Interviewer: The target is a PH domain-containing protein from Halobacillus: MLICSHPIFERTRVIENNQQLYIEKENTLKLFETRVVSPKETFPLHAIHDVSYRKSSDMYGMLYLHTHKGVRAYMVKEDPDPWMKKLKACLLRN

The starting nanobody, numbered sequentially like the target, is: QVQLQESGGGLVQAGGSLRLSCAASGSTFSENVMGWYRQAPGKQRELLASIFPDGKAFYADSVKDRFTISRDNAKNTVYLQINSLKPEDTAVYYCNSIDVDRWGFVDDYWGQGTQVTVSS

Computed backbone of the complex, before any changes:
Amino acid sequence: MLICSHPIFERTRVIENNQQLYIEKENTLKLFETRVVSPKETFPLHAIHDVSYRKSSDMYGMLYLHTHKGVRAYMVKEDPDPWMKKLKACLLRN
Amino acid sequence: QVQLQESGGGLVQAGGSLRLSCAASGSTFSENVMGWYRQAPGKQRELLASIFPDGKAFYADSVKDRFTISRDNAKNTVYLQINSLKPEDTAVYYCNSIDVDRWGFVDDYWGQGTQVTVSS
């Protein structure tokens, strides 16, 4: 059962007219009762130690998943606190 | 471009302690998220601890009462103090750096590893 989602962004560099520009693609972090799903990976909840967030600029911040296999960084533009709180509640039950 | 070099590993008796060091060279150490990992023979590499530029640290539950991560931004060095060592702590220990630039690009850097062997 999907509990909630949060938008994440991936930037790709493009060169046009001797300028370096960015293309952004929106993707989603999905929290299910048993797992977190990202575009490239799925993490069972038992494989996640914690989640944290750092604001990087006025435009975006970075959400970090601290997983058994390593730290994963995701760009976010909206405050991820609601999503993080729900994940942390799920982690406490396991 | 970040280069990482671990040191401080070795052979130690159970109950002993070691302090691992990871010296970083590069322009962005004070902005990187640093981490320590280990890989025992036949097992997957696992995250032990991570530390943010402001000193906030996160730990795997299995080690948080015995291991301490710290950083010295002036020396471009991250440390892992490993206490009350057990034979099951025997592994290659790796340093990692996650660099997030101002444009949102994420790069991972890894050291070569340092061996820790704990005898009973």

Designer: Every structure and every effect on binding here is computed, not measured.

Interviewer: Do F58L and V106F together do anything to binding?

Designer: Yes, they are predicted to weaken it. Binder F58, in CDR2, lies against target D50, S52 and H66, and leucine loses S52. In CDR3, phenylalanine at 106 adds target M62 to valine's contact with A73. A flat ring may cover the patch under 58 better, but either swap could be responsible.

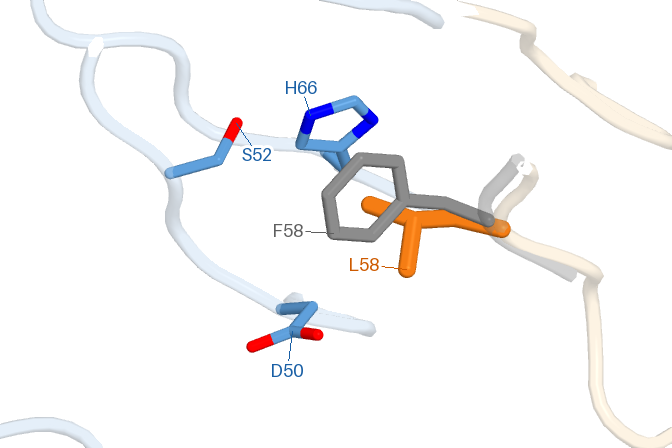
F58L beside target D50, S52 and H66, with the old side chain gray, the new one orange and target residues blue. Here and below, any dashes link polar atoms that lie close in one sampled model; the text goes by what most predictions agree on, which may be fewer bonds.

Interviewer: Are R102S and W103D, in CDR3, likely to hurt the interaction?

Designer: No, it probably stays the same. Arginine and serine at 102 both only graze target Y60. Position 103 hydrogen-bonds to target R11 through its backbone, which aspartate supplies just as tryptophan does. The starting nanobody remains the best design so far.

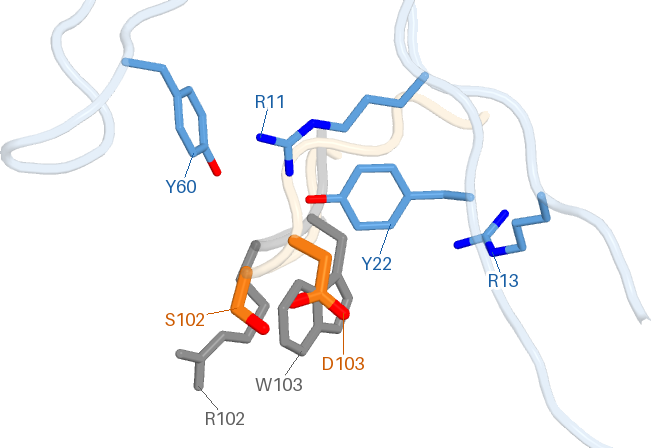
W103D and R102S near target R11, R13, Y22 and Y60.

Interviewer: What is your estimate for F58L paired with G104E?

Designer: It likely impairs binding. Leucine at 58 keeps only target H66. Binder G104 just brushes target Y60 and M75, whereas glutamate rests against Y60 and forms a salt bridge with target R11. However, binder D101 loses its backbone hydrogen bond to Y60. Both mutants with F58L fare worse, which casts suspicion on it without isolating it.

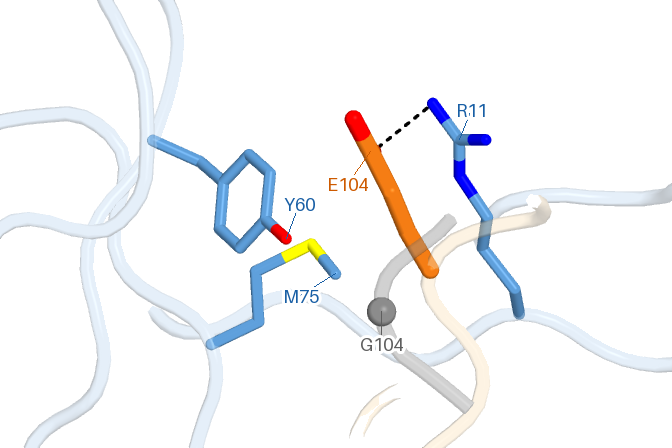
G104E with target R11, Y60 and M75.

Interviewer: Which way does affinity move with D54E and Y59R, in CDR2?

Designer: Nowhere; the prediction stays put. Glutamate preserves the salt bridge that binder D54 makes to target R54, so the extra length seems tolerated. Binder Y59 hardly reaches target H49, and arginine finds no lasting partner.

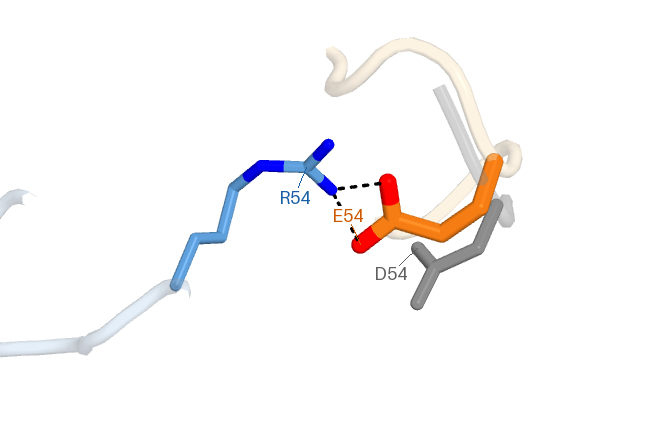
D54E next to target R54.

Interviewer: Does F52R alone change binding?

Designer: Yes, it weakens predicted binding. Binder F52, in CDR2, sits against the rings of target Y64 and H66. Arginine gives those up and only skims target S52 and Y53. A positive charge may be unwelcome so near target R54. A new salt bridge from binder D107 to target R13 doesn't make up the difference.

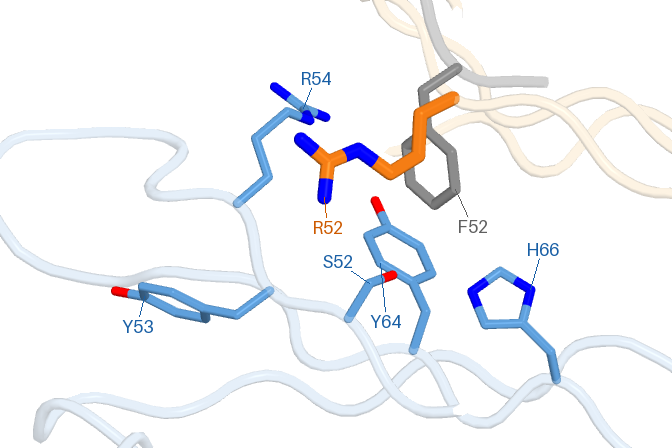
F52R among target S52, Y53, R54, Y64 and H66.

Interviewer: Would S50T with V106I hurt the interaction?

Designer: No, it is expected to hold steady. Binder S50, in CDR2, hydrogen-bonds to target H66, while threonine instead leans on H66 and target V71. Isoleucine at 106 keeps target A73 and extends to M62. The swaps could each be neutral or could cancel, and neither is kept from this mutant.

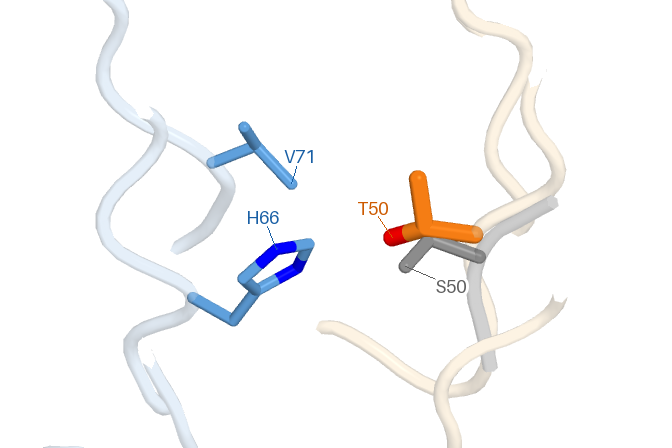
S50T beside target H66 and V71.

Interviewer: Does R102E improve, impair or maintain binding?

Designer: It likely maintains it. Glutamate, like arginine, makes only glancing contact with target Y60, though binder D107 again pairs with target R13. Even reversing the charge has little effect, which suggests that 102 contributes little.

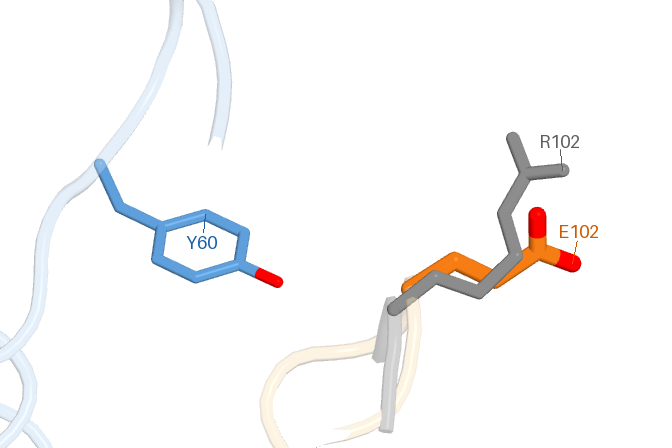
R102E near target Y60.

Interviewer: Where does affinity go with I98V and V106A?

Designer: Downward, in the prediction. Both swaps shorten hydrophobic side chains in CDR3. Binder I98 rests on target V71, which valine no longer reliably reaches, and alanine at 106 nearly loses target A73. Together they probably leave this nonpolar stretch of strand poorly covered.

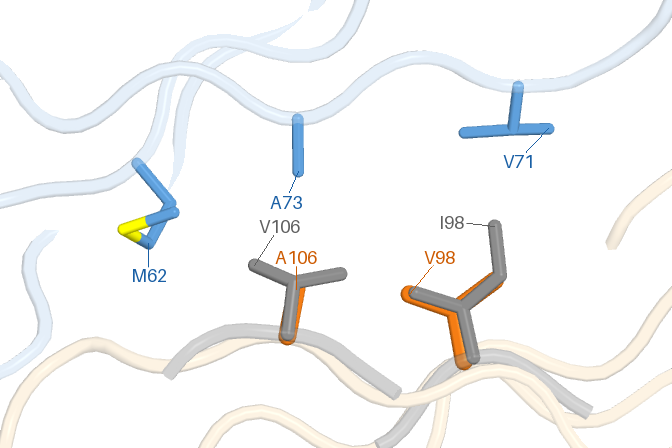
I98V and V106A opposite target M62, V71 and A73.

Interviewer: Do S50A and I98R have any effect?

Designer: Yes, they greatly weaken predicted binding. No reliable bound arrangement emerges, so I can't describe new contacts. Alanine lacks the hydroxyl that bonds to target H66, and arginine brings a long, charged side chain to the spot facing hydrophobic target V71. Either could plausibly do the damage.

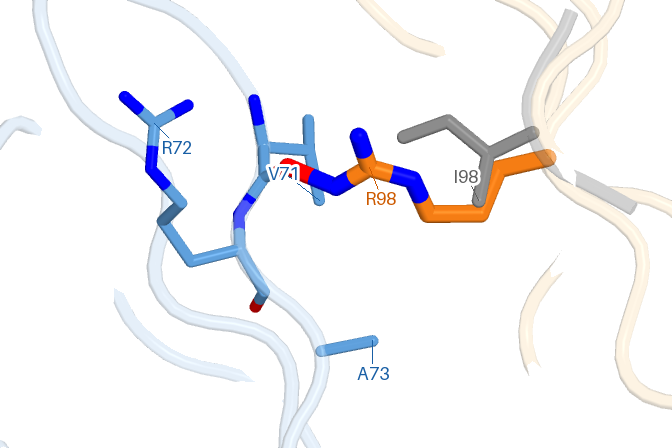
I98R with target V71, R72 and A73.

Interviewer: Is F52L likely to hurt the interaction?

Designer: No, it should actually help a great deal, and this mutant becomes the best design so far. Leucine gives up the ring's packing against target Y64 and H66 and touches target S52 instead. Those contacts don't explain such a large predicted gain. Perhaps a smaller, uncharged side chain lets the neighbouring residues settle better, which would also fit the poor result with arginine.

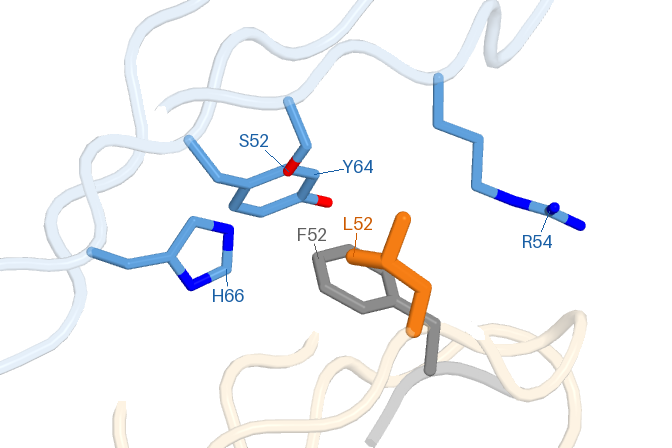
F52L among target S52, R54, Y64 and H66.

Interviewer: With L52 carried forward, what do you estimate for Y59F?

Designer: It likely maintains binding. With or without its hydroxyl, the ring scarcely meets target H49, so there seems little to gain or lose. Tyrosine stays.

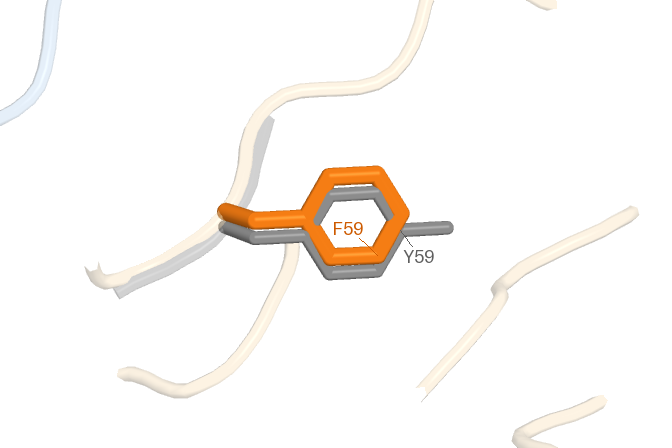
Y59F, with no target residue near enough to draw.

Interviewer: In which direction do K56R and V106I move affinity?

Designer: Upward, as modelled, so both join L52 in the best design so far. Binder K56, in CDR2, has no consistent partner, but arginine hydrogen-bonds to the backbone of target Y53. Isoleucine at 106 spans target M62 and A73, where valine reached only A73. V106I was part of a neutral mutant earlier, but in a different background, so I can't divide the credit.

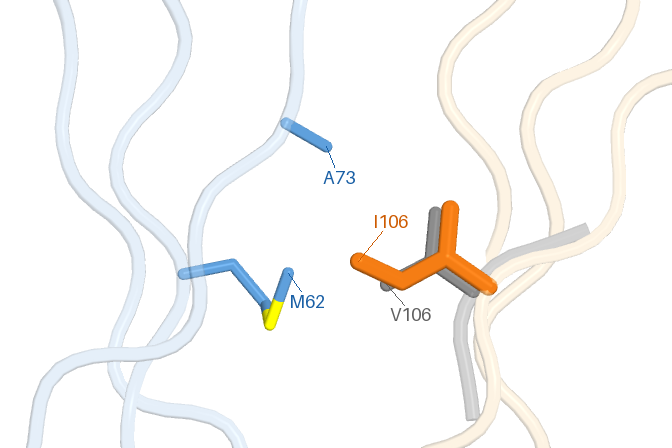
V106I against target M62 and A73.

Interviewer: Does L52F combined with W103L do anything to binding?

Designer: Yes, it sharply weakens it in the prediction. Leucine at 52 now only lightly touches target S52 and H66, while the restored phenylalanine presses on target R54, Y64 and H66. Leucine at 103 retains the backbone bond to target R11. Given the earlier result for F52L alone, the ring is the likelier cause, despite its added contacts.

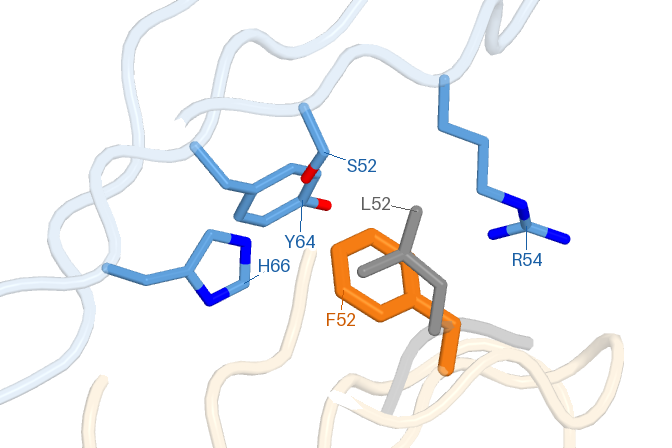
L52F with target S52, R54, Y64 and H66.

Interviewer: Are V33P and S50A likely to do harm?

Designer: Yes, they likely hurt binding badly. Proline at 33, in CDR1, keeps valine's contact with target Y64 and adds H66, but alanine at 50 loses the hydrogen bond to H66. The framework's contacts change too: binder Y37 loses target G70 and its bond to the V71 backbone, and binder L47 comes off H66. Binder R56 gains a salt bridge to target D50, which doesn't rescue the mutant. Either the missing hydroxyl or proline's rigidity might unseat the nanobody.

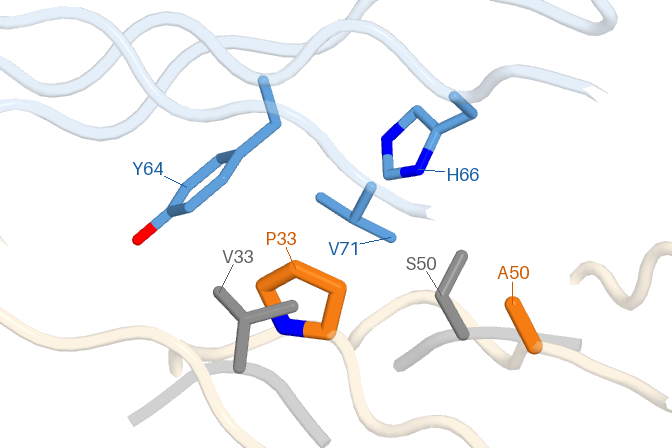
V33P and S50A near target Y64, H66 and V71.

Interviewer: How would you estimate E31T with I98N?

Designer: It likely impairs binding severely. In the best design so far, binder E31 in CDR1 forms a salt bridge with target R54, which uncharged threonine cannot make. Polar asparagine at 98 leaves target V71 and only grazes target Y64 and A73. A charge pair and a hydrophobic contact vanish together, so their shares are unknown.

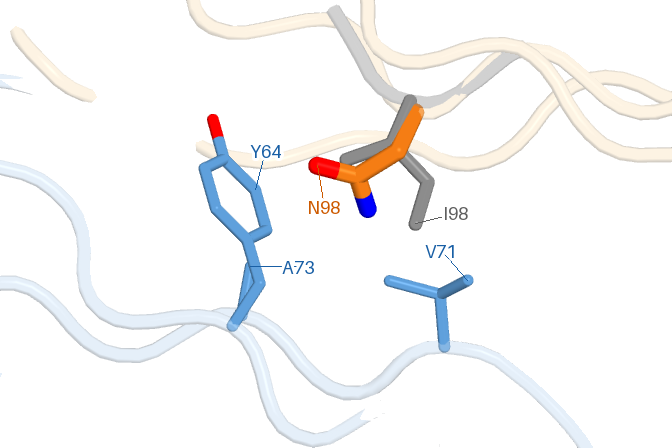
I98N near target Y64, V71 and A73.

Interviewer: Which way does affinity move with L52F and I106V?

Designer: Steeply downward, according to the prediction. Phenylalanine again trades leucine's light touch for packing against target R54, Y64 and H66, and valine at 106 is left barely reaching target M62 and A73. R56 is still present, so it apparently can't sustain the gain without the other swaps.

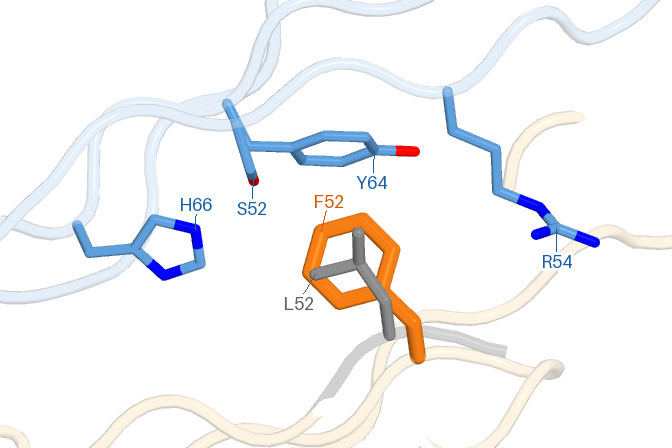
L52F beside target S52, R54, Y64 and H66.

Interviewer: Which design is best overall?

Designer: The one with F52L, K56R and V106I. It has a confidently modelled interface and is predicted to bind far better than the start. Its sequence is: QVQLQESGGGLVQAGGSLRLSCAASGSTFSENVMGWYRQAPGKQRELLASILPDGRAFYADSVKDRFTISRDNAKNTVYLQINSLKPEDTAVYYCNSIDVDRWGFIDDYWGQGTQVTVSS

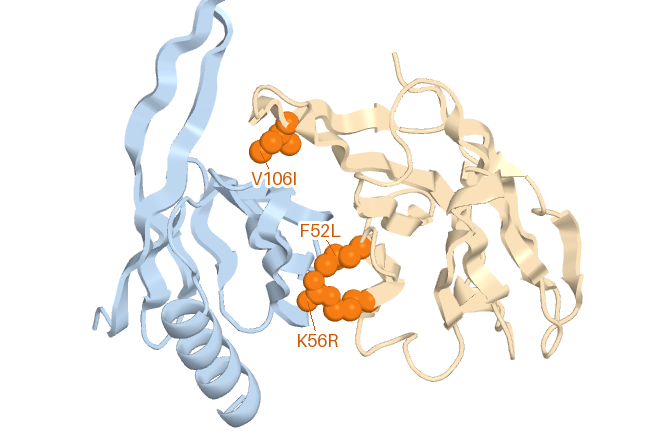
The whole final complex, with the target pale blue, the binder pale orange and the side chains that differ from the start as orange spheres.

Interviewer: What does this target want from a binder?

Designer: The predictions favor hydrophobic cover for its strands, with binder I98 on target V71, V100 on M62, and I106 across M62 and A73. In CDR2 they favor leucine at 52, the clearest single gain, along with an aromatic ring at 58 and a small hydroxyl-bearing residue at 50, both meeting target H66. Arginine at 56 can reach the backbone of target Y53.

Acidic binder residues meet the target's arginines, with E31 pairing with R54, and D101 and D107 with R13. Binder V33 lies on target Y64, framework Y37 and L47 hold the target's H66 to V71 stretch, and F105 covers target R11 to R13 and Y22, although those framework residues and F105 are never varied. Binder positions 59 and 102 look tolerant, and 103 appears to work through its backbone.

The predictions argue against phenylalanine or arginine at 52. On evidence from paired swaps only, they also disfavor leucine at 58, alanine at 50, proline at 33, losing the acid at 31, shrinking 106, and shorter, polar or charged replacements for I98.